Nanobody variants against the RNA-binding protein KhpA

The target was the RNA-binding protein KhpA from Acidobacteriota: MKEAVELILKKLVREADAVDVREIERDRSTTVIEVRVAQTDVGKVIGRQGRTVKALRSLLHAAGQKHNRRYVLDIVEE

The starting nanobody, numbered sequentially like the target, was: EVQVVESGGGLVQPGGSLRLSCAASGFSSSSTIIFIAWYRQAPGNQHERVAIIYDDGYTIYRDSVKGRFTISRDNAKNTGYLQMNSLKSEDTAVYYCATLFEDRDEPDKTDLYWGQGTQVTVSS

Predicted starting complex, target first:
Amino acid sequence: MKEAVELILKKLVREADAVDVREIERDRSTTVIEVRVAQTDVGKVIGRQGRTVKALRSLLHAAGQKHNRRYVLDIVEE
Amino acid sequence: EVQVVESGGGLVQPGGSLRLSCAASGFSSSSTIIFIAWYRQAPGNQHERVAIIYDDGYTIYRDSVKGRFTISRDNAKNTGYLQMNSLKSEDTAVYYCATLFEDRDEPDKTDLYWGQGTQVTVSS
């Protein structure tokens, strides 16, 4: 899943080279998709009224149903 | 100017409870808070996020606080809360609120704001 999220984010942000997406298995059924972007790009990942981040969560929910996993999207600030 | 102010910290015995508040002010009527997050930093440690809540109620908790801490928000008051139950000595830290604002009229102008911190001390 991280490859798909990374590809999408690199098309959305200004600083594509700062995009870092990690998959972290929290337990046997839950995977966290950690997203780091340049601070000035956080708004692009969120999108207007949160629409982009909500769409990404919906995509991950659908993928989780197919893979029998719970994906958690986590936009990490530094 | 936008201000974020934490309150509710203090000294409590192990097993006790505290409720932190994060009040945001000084923003225009066209701005909304996209998320409210609580971070903490103990002496000698890096800061860590303990919980985050988005405007639609989506929440993420750090594993070490899951089941003990509850994040909530009141969108009408632009205020976030962290209910901390079953407190342990390892929860001792300065707690910071971070808020991400979106301006409806300037959507590329989302800004992250931090409060000054409120001390939480858990000791017998």

All structures and binding effects here were computed, not measured, and may be mistaken.

The first mutant changed Y to I at position 54 in CDR2, where the tyrosine lay against target R57. Predicted affinity decreased sharply, and the starting design remained the incumbent. No reliable binding pose emerged. A flat ring may suit arginine's planar guanidinium group better than a branched chain does.

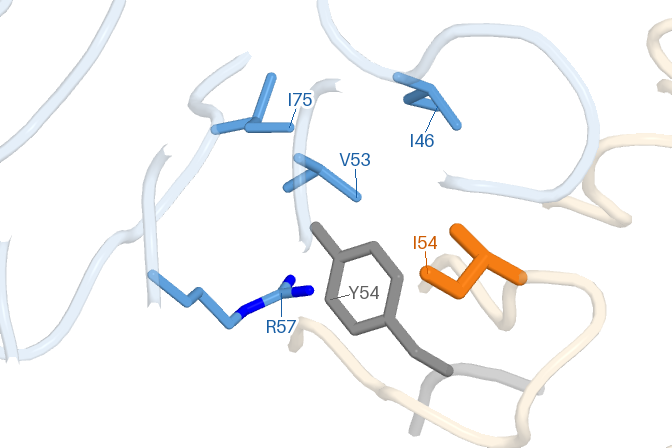
Y to I at position 54, with the old side chain gray, the new one orange and target I46, V53, R57 and I75 blue. Here and below, any dashes link polar atoms that lie close in one sampled model; the text counts only contacts that most of the models share.

The next combined I to Y at position 60 with E to W at position 102. Binder I60 had touched target V72 and D74, while E102, in CDR3, met target R48 and hydrogen-bonded to the Q49 backbone. The pair greatly underperformed in silico. The complex could not be modelled with confidence, and either mutation might have been responsible.

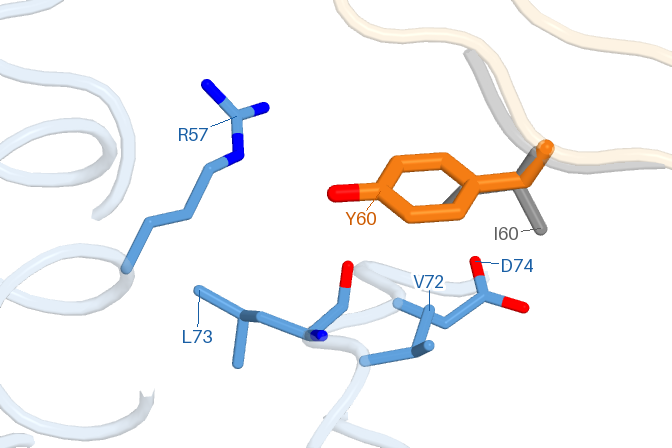
I to Y at position 60, overlaid on the incumbent's pose, with target R57, V72, L73 and D74.

I to Y at position 60 was then tried alone, altering the same contact with target V72 and D74. The modelled interaction became far weaker, again without a dependable pose. This mutation therefore sufficed for a large loss, perhaps because the ring was too bulky against the target's strand.

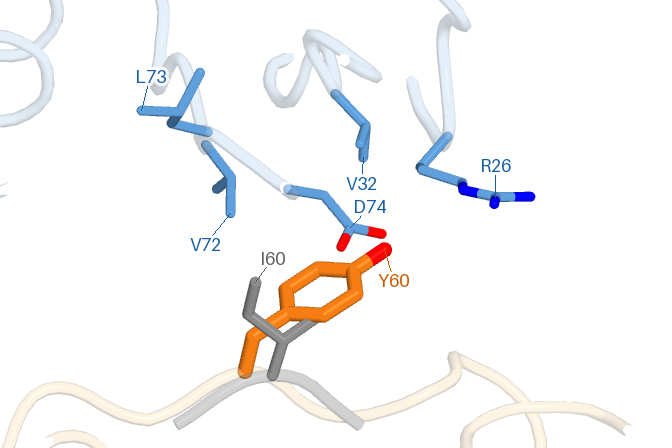
I to Y at position 60 near target R26, V32, V72, L73 and D74.

Y to D at position 54 came with D to Y at position 108, replacing the ring against target R57 and a salt bridge to target K44. Together they were expected to reduce affinity severely. The nanobody's placement was uncertain. Loss of the ring was a plausible cause, although this mutant did not isolate it.

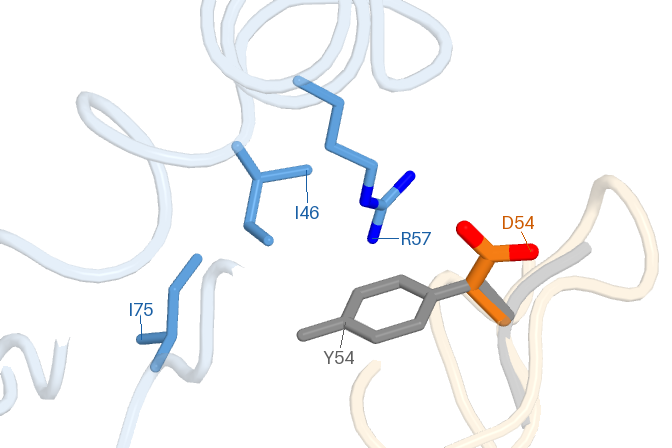
Y to D at position 54, overlaid on the incumbent's pose, with target I46, R57 and I75.

I to M at position 60 put another hydrophobic residue where isoleucine had met target V72 and D74. Predicted affinity decreased, though less than with tyrosine. No convincing pose was available to inspect, but the result suggested that isoleucine's compact, branched shape mattered beyond its hydrophobicity.

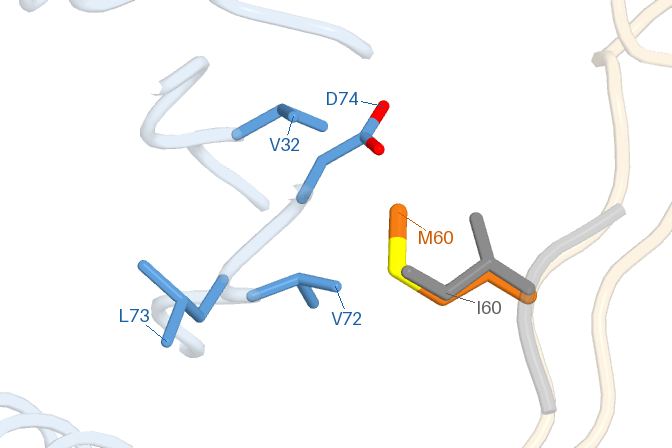
I to M at position 60 beside target V32, V72, L73 and D74.

Y to P at position 54 exchanged the aromatic partner of target R57 for a small, rigid residue. It was predicted to be very harmful, and the binding geometry was unresolved. Besides removing the aromatic surface, proline may have distorted the CDR2 backbone.

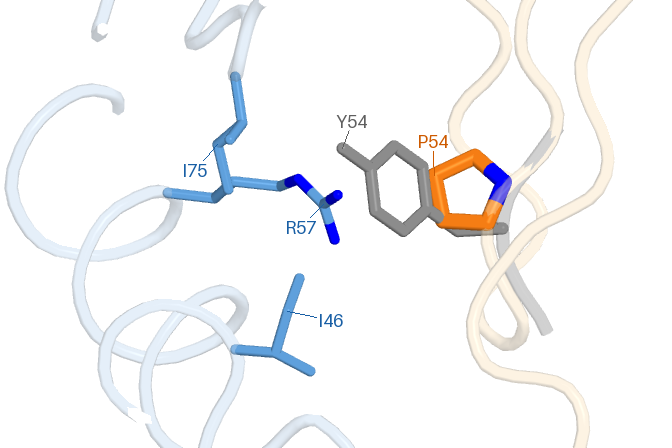
Y to P at position 54, overlaid on the incumbent's pose, with target I46, R57 and I75.

Another mutant paired Y to K at position 54 with E to T at position 102, changing residues that contacted target R57, R48 and Q49. It fell far short of the incumbent in silico and gave no trustworthy pose. Lysine could have been repelled by R57, though the threonine's share was unknown.

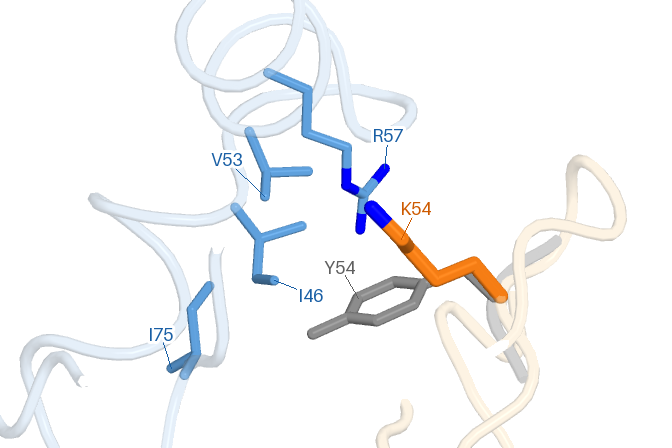
Y to K at position 54, overlaid on the incumbent's pose, with target I46, V53, R57 and I75.

Y to W at position 58 enlarged the other CDR2 ring resting on target R57. The modelled interaction weakened. With no secure pose, the reason was uncertain, but the larger indole may have fitted poorly in the tyrosine's place.

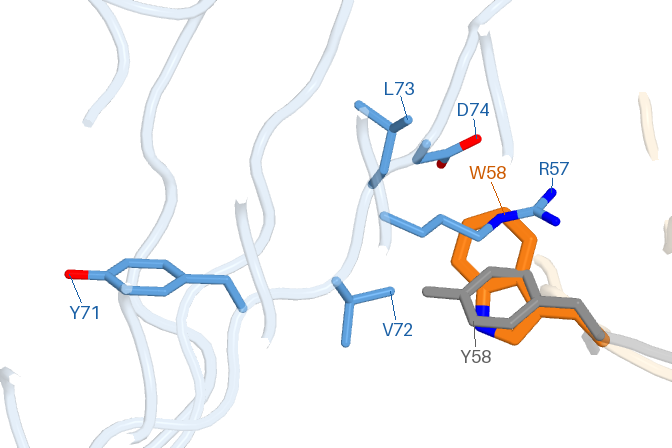
Y to W at position 58 near target R57, Y71, V72, L73 and D74.

F to Y at position 35 added a hydroxyl to a CDR1 ring that touched target E77. Predicted affinity increased, and this mutant became the incumbent. In its model, Y35 held no consistent target contact, and binder T110 lost its packing against target G43. A hydroxyl could suit a nearby carboxylate, but these contacts did not explain the gain.

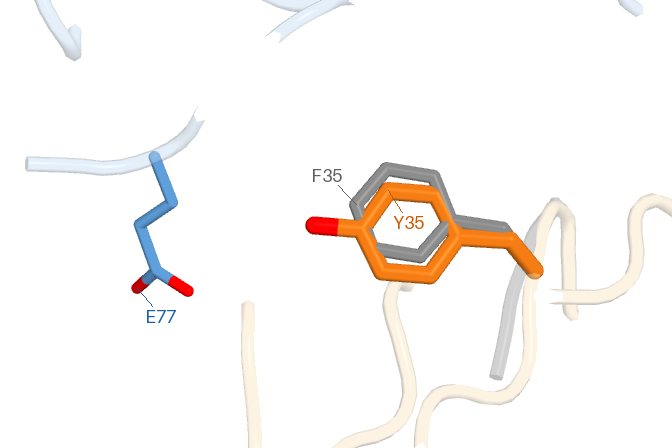
F to Y at position 35 with target E77.

On that background, E to Q at position 102 neutralized the residue that met target R48 and the Q49 backbone. The mutation was expected to enhance affinity and was carried forward. Q102 hydrogen-bonded to the backbones of both target G47 and Q49, probably helped by an amide's ability to donate as well as accept hydrogen bonds. Elsewhere, the binder's Y61 backbone gained a hydrogen bond to target R26, while binder D55 lost its salt bridge to target K54.

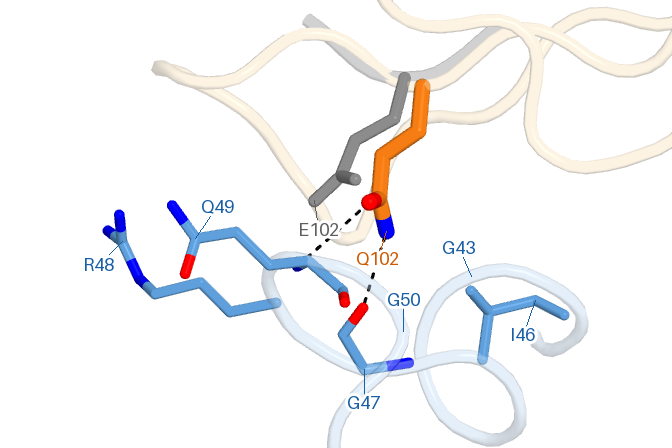
E to Q at position 102 beside target G47, R48, Q49 and G50.

Y to R at position 58 replaced a tyrosine that, in the incumbent, both leaned on target R57 and hydrogen-bonded to the target's L73 backbone. Predicted affinity dropped steeply, leaving no well-defined complex. Exchanging those contacts for a positive charge near R57 was the likely cost.

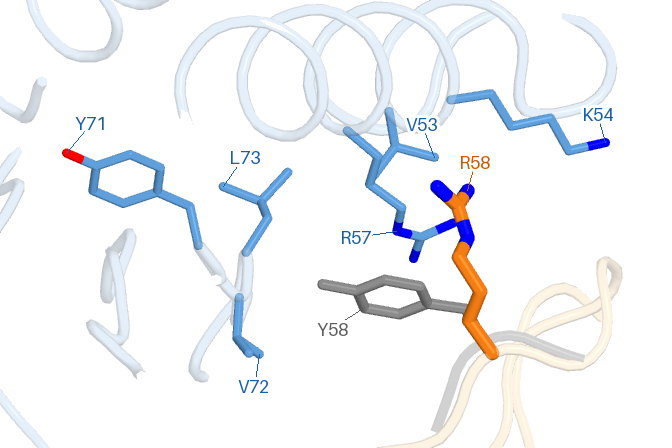
Y to R at position 58, overlaid on the incumbent's pose, with target K54, R57, V72 and L73.

I to V at position 34 was combined with Y to E at position 35. Binder I34 had rested on target I46, and in the incumbent's model Y35 now touched and hydrogen-bonded to target E77. The mutant underperformed badly in silico. V34 only grazed I46, E35 sat close to the like-charged E77, and binder Q102 lost its bond to target Q49. Repulsion between the carboxylates seemed the likelier cause, though the mutations were not separated here.

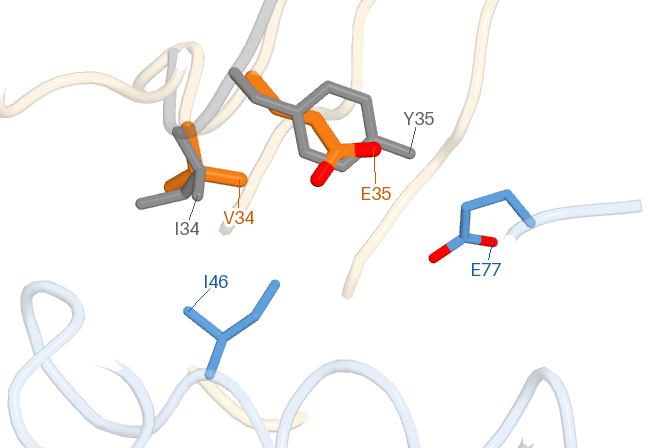
I to V at position 34 and Y to E at position 35, with target I46 and E77.

D to Y at position 108, this time alone, replaced the salt-bridge partner of target K44. It was predicted to be harmless but offered no advantage, so the incumbent stayed. The ring lay across target G43, K44 and G47, and binder T110 regained its packing on G43, while the bond from binder Y61 to target R26 disappeared. New packing apparently offset the lost polar contacts. This also pointed to position 54 as the source of the loss in the earlier pairing.

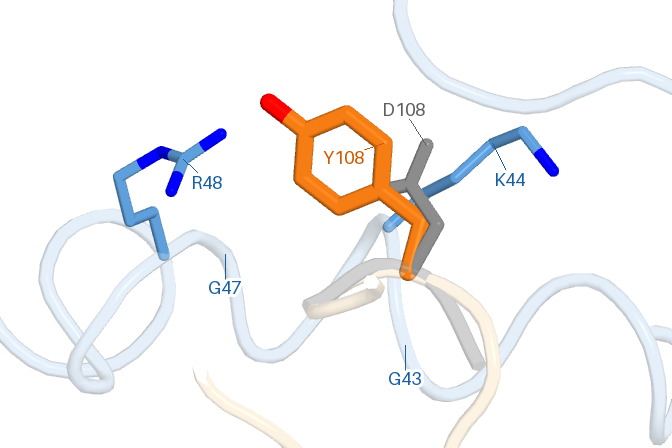
D to Y at position 108 beside target G43, K44, G47 and R48.

I to L at position 34 moved the branch point of the side chain touching target I46. The modelled interaction got weaker. Leucine still reached I46, and binder D55 recovered its salt bridge to target K54, but binder D56 lost its bridge to target R57 and binder Y61 its bond to target R26. The altered shape may have shifted how the nanobody sat.

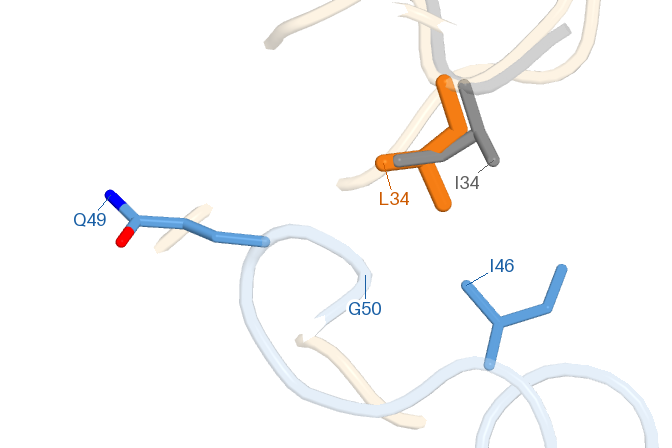
I to L at position 34 near target I46, Q49 and G50.

Y to G at position 35 and Y to W at position 54 changed the tyrosines facing target E77 and R57, respectively. The combination was predicted to be highly harmful, and no credible pose was obtained. A gap at one site, crowding at the other, or both could have accounted for it.

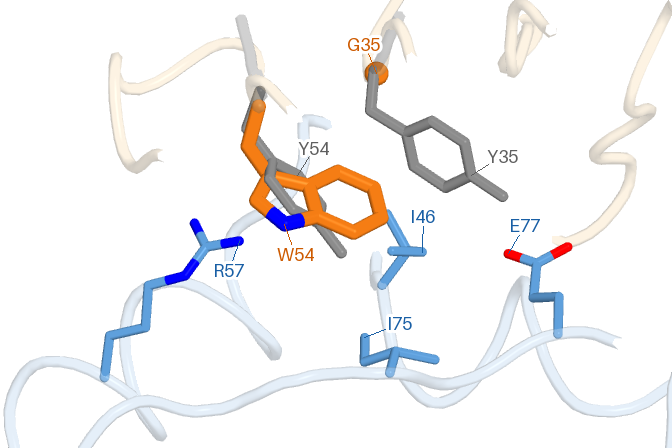
Y to G at position 35 and Y to W at position 54, overlaid on the incumbent's pose, with target I46, R57, I75 and E77.

T to V at position 110 accompanied L to K at position 112, both in CDR3. The threonine had only brushed target V42 and G43, and the leucine had scarcely reached target E77. This mutant outperformed the incumbent in silico and replaced it. V110 settled against V42 and G43, K112 formed a salt bridge with E77, and binder D55 again paired with target K54. Each new side chain seemed better matched to its neighbours, but neither could be credited alone.

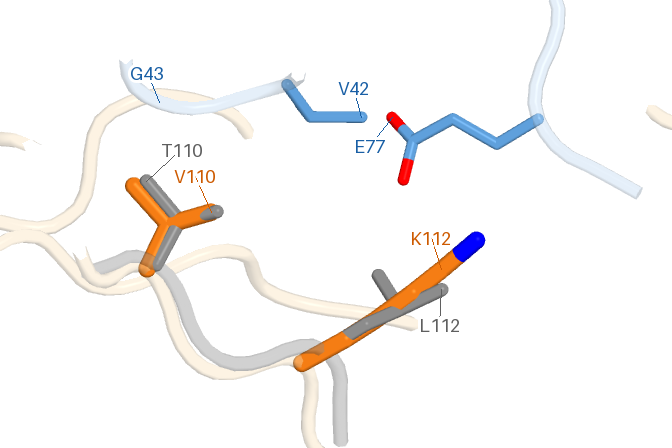
T to V at position 110 and L to K at position 112, with target V42, G43 and E77.

R to E at position 104 reversed the charge of a residue whose backbone hydrogen-bonded to target R48. Predicted affinity was essentially unchanged, and arginine was retained. The bond persisted with glutamate, presumably because a main-chain contact depends little on the side chain.

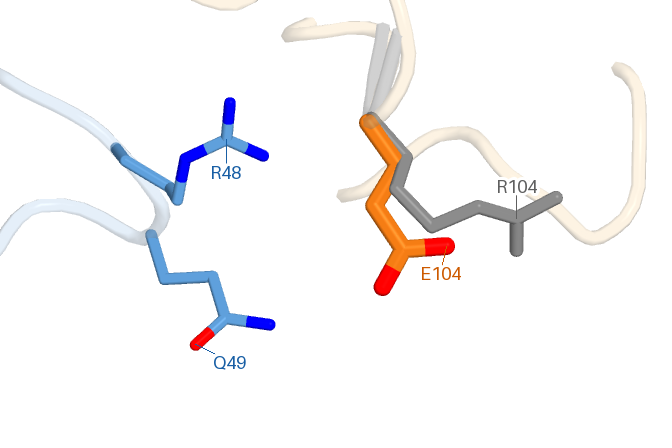
R to E at position 104 beside target R48 and Q49.

I to K at position 60 introduced a positive charge where isoleucine touched target V72 and D74. It was expected to reduce affinity greatly. Lysine kept the V72 contact, hydrogen-bonded to the target's L73 backbone and formed a salt bridge with D74. However, binder D55 and D56 lost their bridges to target K54 and R57, and binder Y58 lost its own bond to L73. Accommodating the longer chain apparently cost CDR2 more than the new contacts returned.

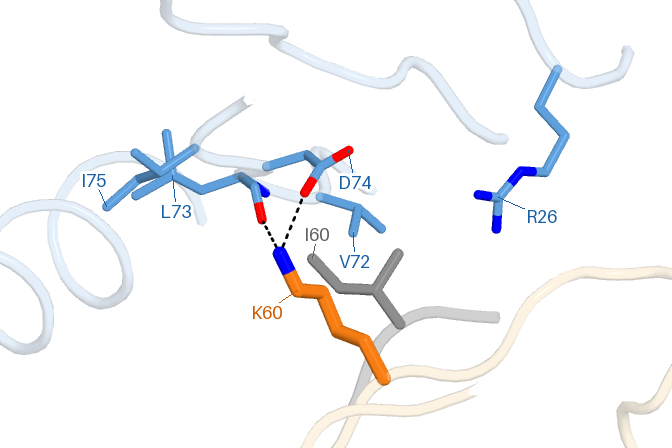
I to K at position 60 near target V72, L73, D74 and I75.

I to V at position 34, on its own, shortened the side chain against target I46. The modelled interaction was about as strong as before, and the incumbent stood. Valine maintained the contact, perhaps because it shares the beta branching of isoleucine, which leucine lacks. Although the background had changed, this implicated E35 in the earlier CDR1 double mutant.

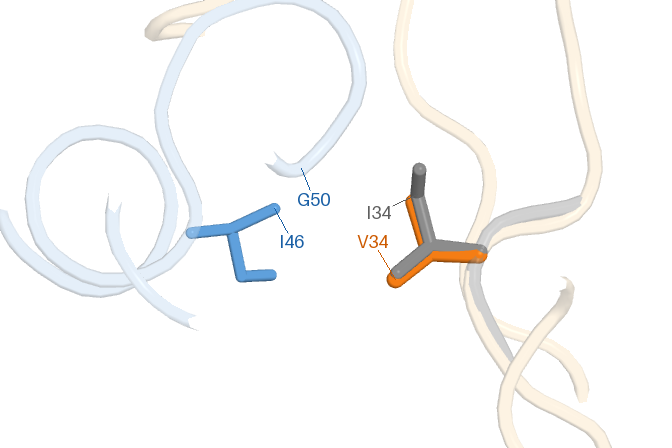
I to V at position 34 with target I46 and G50.

The best design carried F to Y at position 35, E to Q at position 102, T to V at position 110 and L to K at position 112. It far outperformed the start in silico, with a confidently modelled interface. Its sequence was: EVQVVESGGGLVQPGGSLRLSCAASGFSSSSTIIYIAWYRQAPGNQHERVAIIYDDGYTIYRDSVKGRFTISRDNAKNTGYLQMNSLKSEDTAVYYCATLFQDRDEPDKVDKYWGQGTQVTVSS

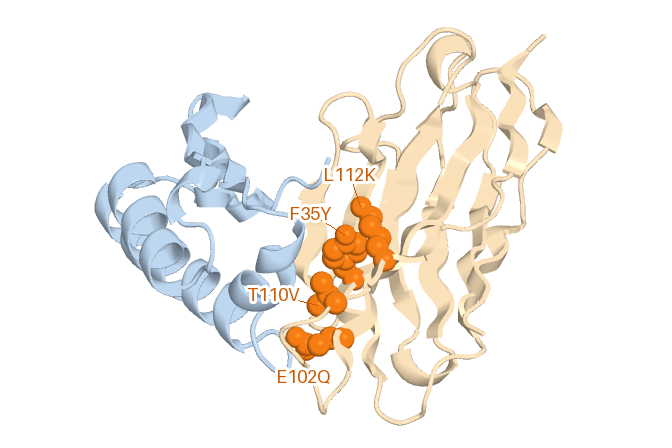
The final complex, with the target pale blue, the binder pale orange and side chains that differ from the start as orange spheres.

Overall, the predictions favored an intact CDR2: tyrosines at 54 and 58 against target R57, aspartates at 55 and 56 paired with target K54 and R57, and isoleucine at 60 on target V72 and D74. They preferred a beta-branched hydrophobic residue at 34 for target I46, and a neutral amide at 102 for the backbone of the target's G47 to Q49 loop. Target E77 was best met by tyrosine at 35 and lysine at 112, the latter tested only alongside valine at 110, which covered target V42 and G43. Framework R49 and D63 formed salt bridges with target D74 and R26 but were never varied, while binder positions 104 and 108 each tolerated a very different side chain.

The predictions disfavored replacing either contacting CDR2 tyrosine, placing a longer or bulkier residue at 60, using leucine at 34 and, most likely, putting an acid at 35 beside target E77. Even an added salt bridge did not raise predicted affinity when the surrounding CDR2 contacts were lost.